Designing a minibinder for NusB

The target is transcription antitermination protein NusB from Synergistaceae.

Target sequence: MTRELPKKRRRARELALQLGYLMDMRQELGINEVLGSLPLDEEDPEVRDYAVALTSGLYRERQRLEGILRERLVGWRPERMVAVDRVAIRLAILEGYLERLVPFPVAISEAVELAKLFGTEDSGRFVNGVLGRIFKDLEDVNEESHPS

Starting binder: MDPVDRAVEKLLKYLKKKKIDFSEEKTRRRLKKDISGFAPLIKAKAKNRGENLSDDELYEYLFKTFKNIIIKQ

Every structure here is computed, and every effect comes from rating a predicted interface, not from measurement.

Trial 1. Binder F38, on helix 2, rests against target Y21 and L22, while binder K72, on helix 3, touches target E33. After F38M and K72Q, is the target bound more or less avidly? Result: Far less avidly, the prediction says. No reliable binding position emerges. Losing the aromatic ring may matter, but the two substitutions cannot be separated.

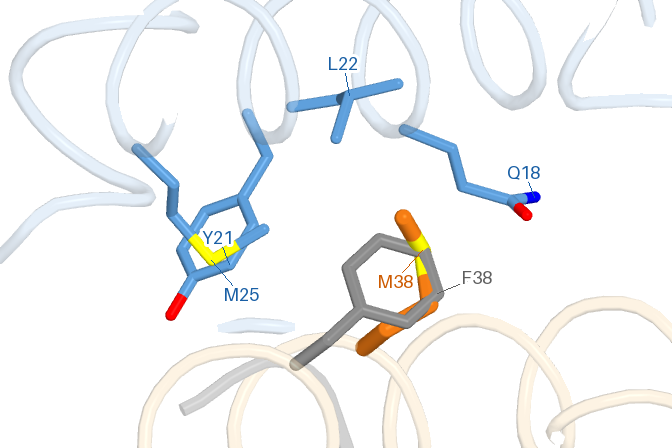
F38M near target Q18, Y21, L22 and M25; close-ups show old side chains gray, new ones orange and target residues blue. Each close-up shows one of several predicted models, with close polar atoms joined by dashes; the description keeps to bonds found in a majority of the models.

Trial 2. Binder T65, on helix 3, contacts target L22. Is binding worse or better with T65V? Result: Predicted to be better, so this becomes the baseline. V65 only grazes target S37 and L38, while binder K64 reaches target P39. Trading a hydroxyl for a methyl probably suits these greasy surroundings.

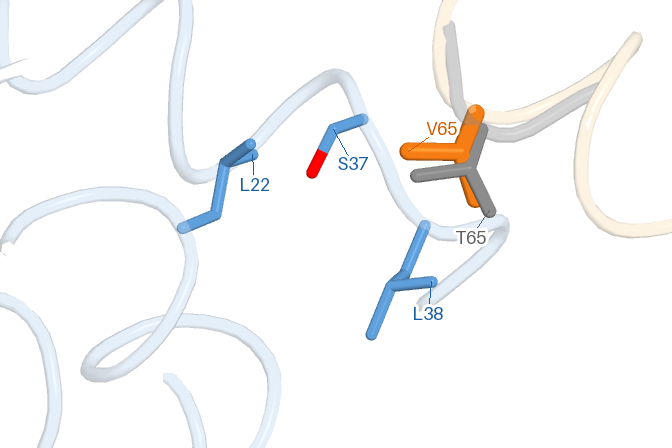
T65V with target L22, S37 and L38.

Trial 3. On helix 2, binder K45 touches target L117 and F118, near the positive R11. Binder N48 touches target L117 and hydrogen-bonds to the K116 and L117 backbone. Judge the K45V, N48H variant: does binding drop? Result: No, it climbs in the model, and both substitutions join the baseline. V45 meets target Q18 and F118, and H48 lies against L117 and F118. Less repulsion and better nonpolar cover could both contribute.

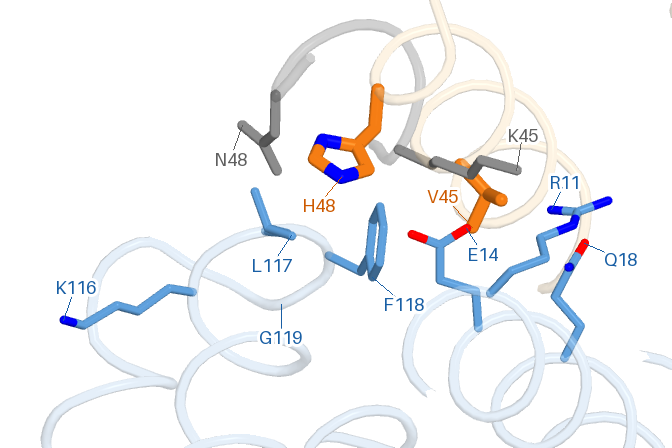
K45V and N48H with target R11, E14, Q18, L117 and F118.

Trial 4. Binder H48 covers target L117 and F118, and binder R49 touches the like-charged target R11. Would H48Q and R49Q strengthen the grip? Result: No, the predicted grip weakens sharply. Q48 keeps both partners, and Q49 adds a hydrogen bond to target E14. The contacts do not explain the loss.

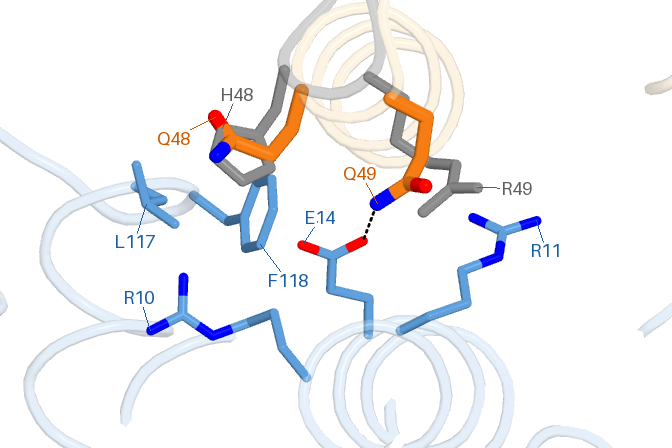
H48Q and R49Q with target R11, E14, L117 and F118.

Trial 5. Binder A44 touches target F118, and binder K72 touches target E33. So if I introduce A44K and K72H, does binding go down? Result: No, it is predicted to hold steady, and the baseline stays. Both contacts persist, and K44's new hydrogen bond to the target's G119 backbone brings no evident gain.

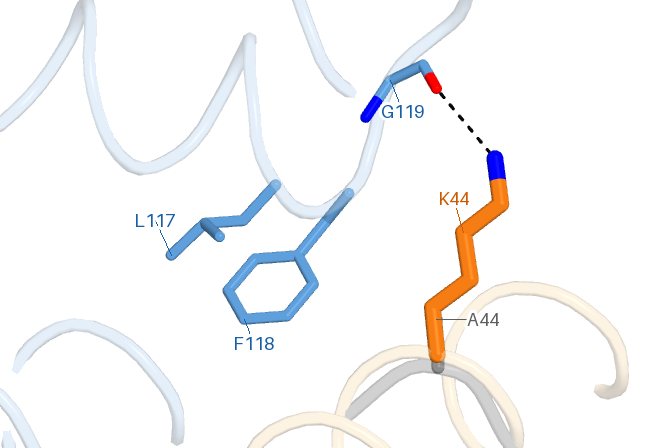
A44K with target L117, F118 and G119.

Trial 6. Take binder K72 alone, beside target E33. After K72H, does the binder hold on more or less avidly? Result: Apparently neither; modelled binding looks unchanged. H72 still touches target E33, suggesting that a full positive charge is dispensable here. The baseline keeps lysine.

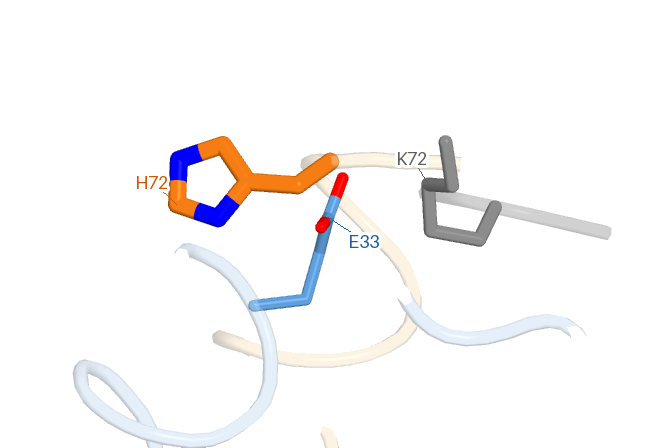
K72H beside target E33, with the old binder laid onto the new pose.

Trial 7. Binder R30, on helix 2, touches target R26 and forms a salt bridge with E28. Binder I69, on helix 3, sits against target L22, L29 and S37. Is binding worse or better with R30V and I69F? Result: Far worse, by prediction. V30 has no lasting contact, while F69 adds target R26 to isoleucine's partners. The ring may be too bulky, though neither substitution is isolated.

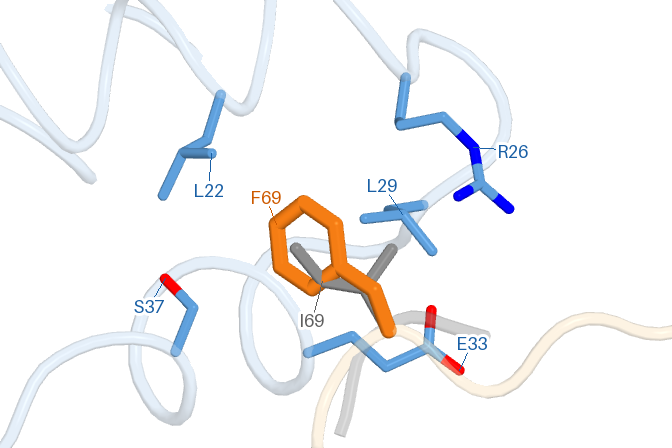
I69F among target L22, R26, L29, E33 and S37.

Trial 8. Binder L15, on helix 1, makes no sustained contact with the target. Judge L15M: does binding drop? Result: No, computed binding holds steady, and leucine stays. M15 also lies off the interface, which probably explains the indifference.

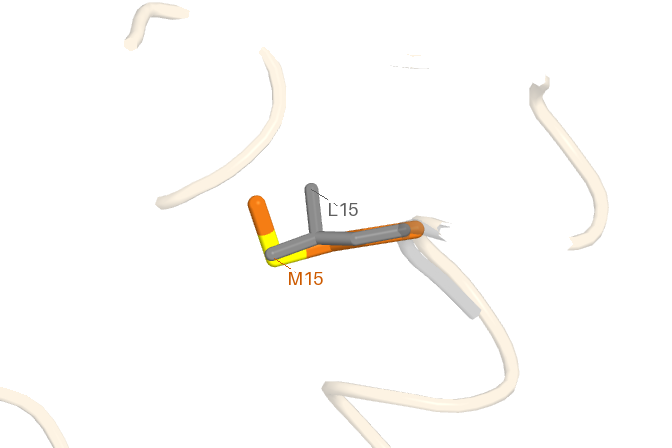
L15M, with no target residue close enough to draw.

Trial 9. Binder V45 nestles against target Q18 and F118. Would V45E strengthen the grip? Result: No, the expected grip is much weaker. E45 gains a salt bridge to target R11 and a hydrogen bond to Q18, but approaches the negative E14. Farther away, binder R30 and D34 lose their salt bridges. With opposite target charges close by, this spot seems to suit an uncharged side chain.

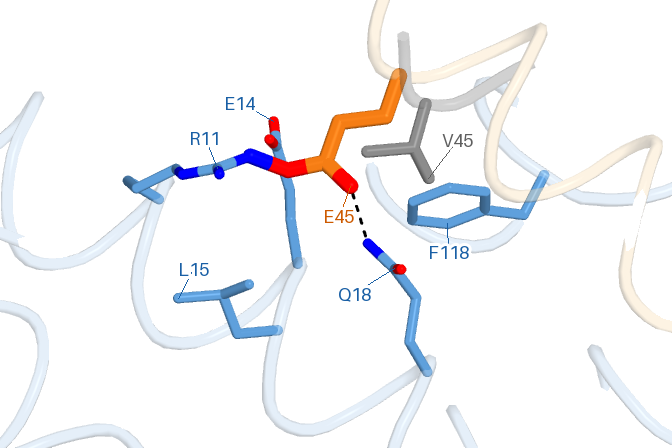
V45E with target R11, E14, Q18 and F118.

Trial 10. Binder I42, on helix 2, touches target Q18, and binder V65 now touches target L22. If I introduce I42S and V65K, does binding go down? Result: Yes, predicted binding drops steeply. S42 scarcely reaches target Q18, while K65 contacts L38 and hydrogen-bonds to the S37 backbone. Binder F38 also loses target L22. Giving up two nonpolar side chains plausibly costs more than the bond returns.

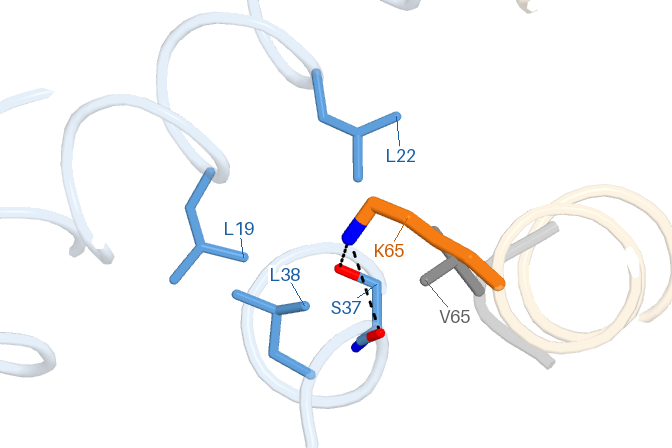
V65K with target L19, L22, S37 and L38.

Trial 11. Binder D34 touches target M25 and forms a salt bridge with R26. Binder F38 lies against target Q18, Y21 and L22. After D34N and F38R, is binding more or less avid? Result: Much less avid in the model, which cannot place the binder with confidence. Removing the acid and putting a charge in a hydrophobic patch are both plausible causes.

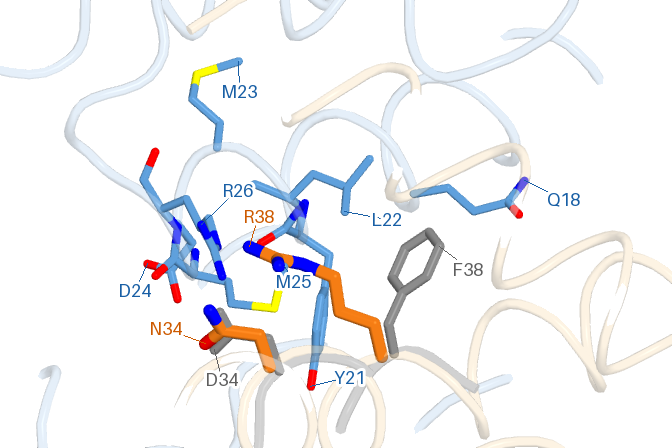
F38R and D34N near target Q18, Y21, L22, M25 and R26, with the variant laid onto the earlier design's pose.

Trial 12. On helix 2, binder S36 has no regular partner, and binder G37 hydrogen-bonds through its backbone to target Y21. Is binding worse or better with S36T and G37Q? Result: Better, as computed, and both enter the baseline. T36 remains out of contact, while Q37 keeps the bond and leans on target Y21 and M25. That added cover, and replacing glycine in a helix, may help, though T36 could contribute indirectly.

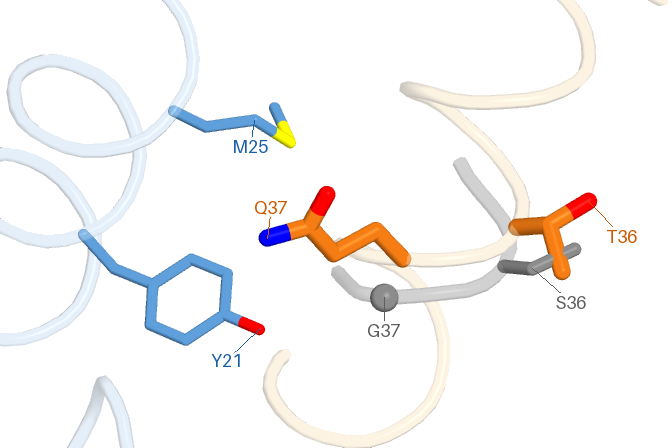
G37Q and S36T with target Y21 and M25.

Trial 13. Binder D34 touches target M25 and pairs with R26, while binder R49 touches target R11. Judge the D34E, R49L variant: does binding drop? Result: Yes, the model shows a large drop. E34 keeps the salt bridge, and L49 still touches target R11 without the repulsion, so these contacts offer no explanation.

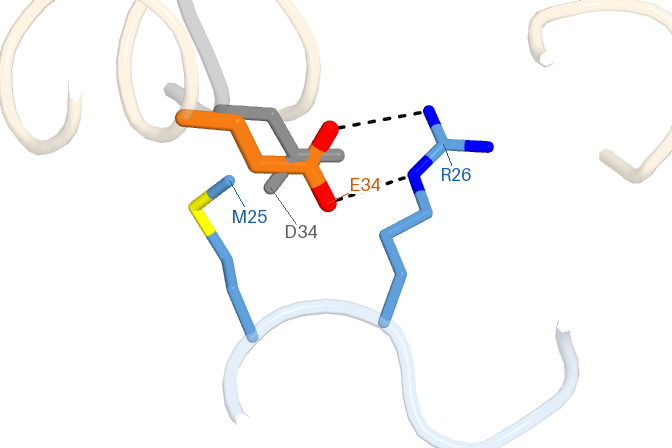
D34E with target M25 and R26.

Trial 14. Binder R30 pairs with target E28, and binder F38 fits among target Q18, Y21, L22 and M25. Would R30Y and F38W strengthen the grip? Result: No, they greatly weaken it in the prediction. Y30 has no stable partner. W38 keeps its neighbours and hydrogen-bonds to the target's Q18 backbone, but binder N68 and I69 lose target S37. The larger ring may nudge helix 3 away.

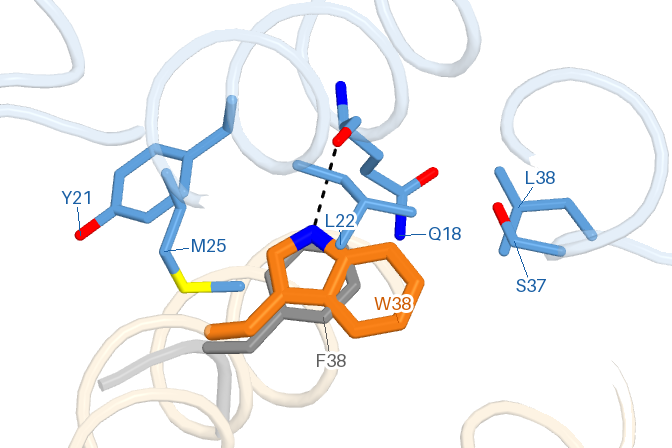
F38W with target Q18, Y21, L22, M25, S37 and L38.

Trial 15. Beside binder F38 and its partners, binder F66 on helix 3 brushes target L22, M25 and R26. If I introduce F38L and F66M, does binding go down? Result: Yes, it is predicted to drop. L38 of the binder retains only target Y21, and M66 just grazes target R26. The smaller side chains probably leave the patch underfilled.

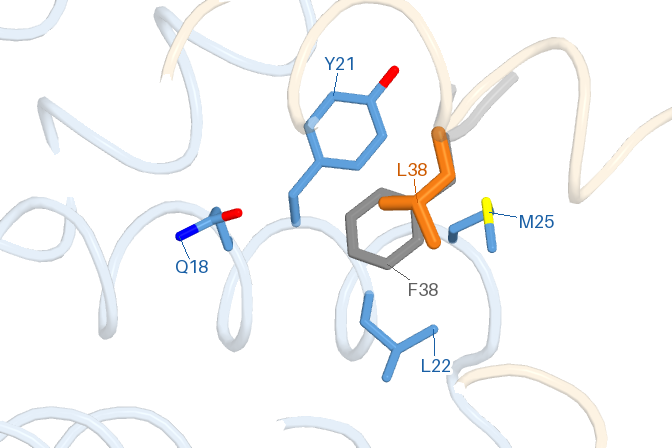
F38L with target Q18, Y21, L22 and M25.

Trial 16. In the current baseline, binder H48 covers target L117 and F118 and also hydrogen-bonds to E14. After H48L, is the target bound more or less avidly? Result: Far less avidly, the model suggests. Leucine touches all three residues but cannot make that bond. The position seems to want a polar ring, which would also fit the earlier variants carrying asparagine or glutamine.

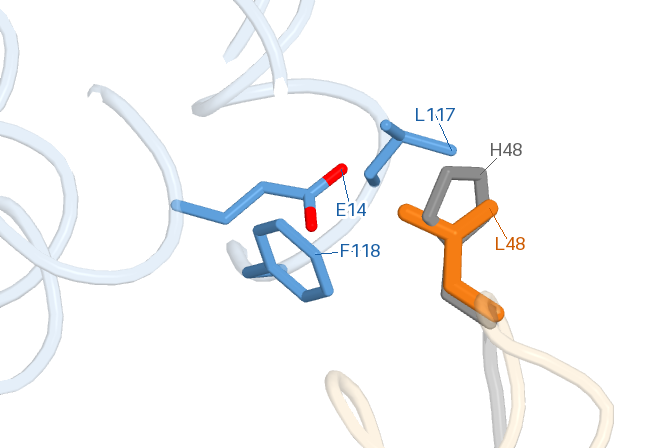
H48L with target E14, L117 and F118.

Trial 17. Binder R30 forms a salt bridge with target E28 but sits near the positive R26. Is binding worse or better with R30Q? Result: Neither; it is predicted to be about the same, and arginine stays. Q30 makes no lasting contact, so attraction and repulsion may have roughly cancelled. This casts more suspicion on I69F and F38W in trials 7 and 14, without isolating them.

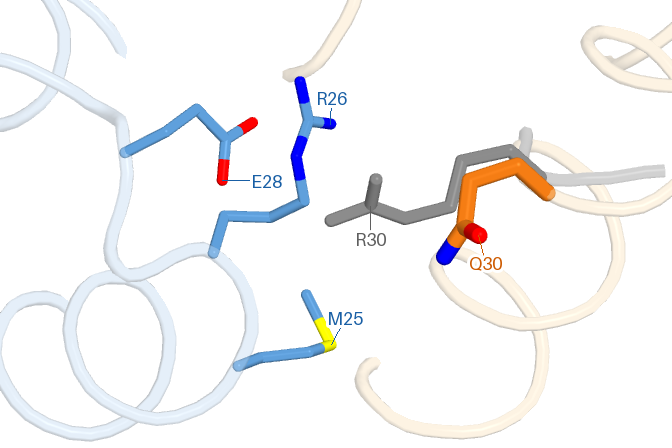
R30Q with target M25, R26 and E28.

Trial 18. Binder Q37 leans on target Y21 and M25, and binder F66 brushes target L22, M25 and R26. Judge the Q37G, F66Y variant: does binding drop? Result: Yes, computed binding falls sharply. G37 keeps only the backbone bond to target Y21, and Y66 settles against target L22. Lost side-chain cover would fit trial 12, though the added hydroxyl may share the blame.

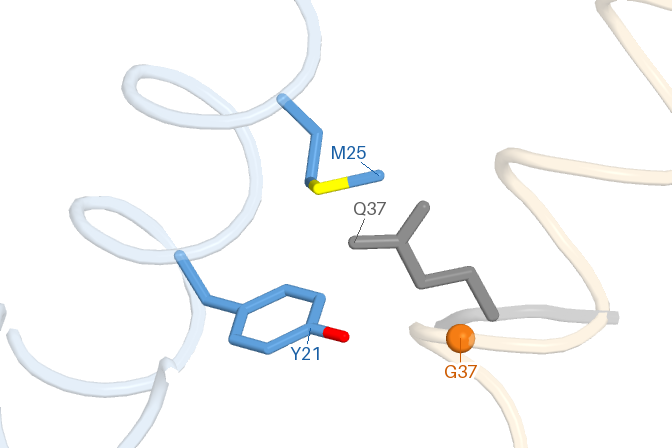
Q37G with target Y21 and M25.

The best design is the baseline from trial 12, carrying S36T, G37Q, K45V, N48H and T65V. It is predicted to bind far better than the starting binder, with a confidently modelled interface.

Final binder: MDPVDRAVEKLLKYLKKKKIDFSEEKTRRRLKKDITQFAPLIKAVAKHRGENLSDDELYEYLFKVFKNIIIKQ

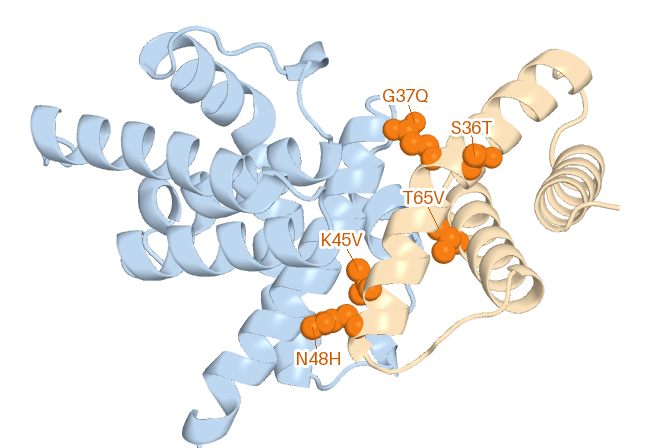
The final complex, with the target pale blue, the binder pale orange and side chains that differ from the start as orange spheres.

What does NusB want from a binder? The predictions favor close, largely nonpolar cover of target Q18, Y21, L22, M25 and F118 by helix 2. That means phenylalanine at binder position 38, aliphatic residues at 41 and 42, a side chain such as glutamine at 37, and a small uncharged one at 45. Histidine at 48 serves both the target's L117 and F118 patch and its E14, while aspartate at 34 pairs with target R26. On helix 3, they favor branched nonpolar residues at 65 and 69, near target S37.

Binder positions 15, 30, 44 and 72 tolerate some change. The predictions disfavor charge at 45 and leucine at 48. Replacing binder F38, R49 or F66 also looks risky, though each was changed only alongside another substitution. An extra hydrogen bond or salt bridge is not enough to expect tighter binding.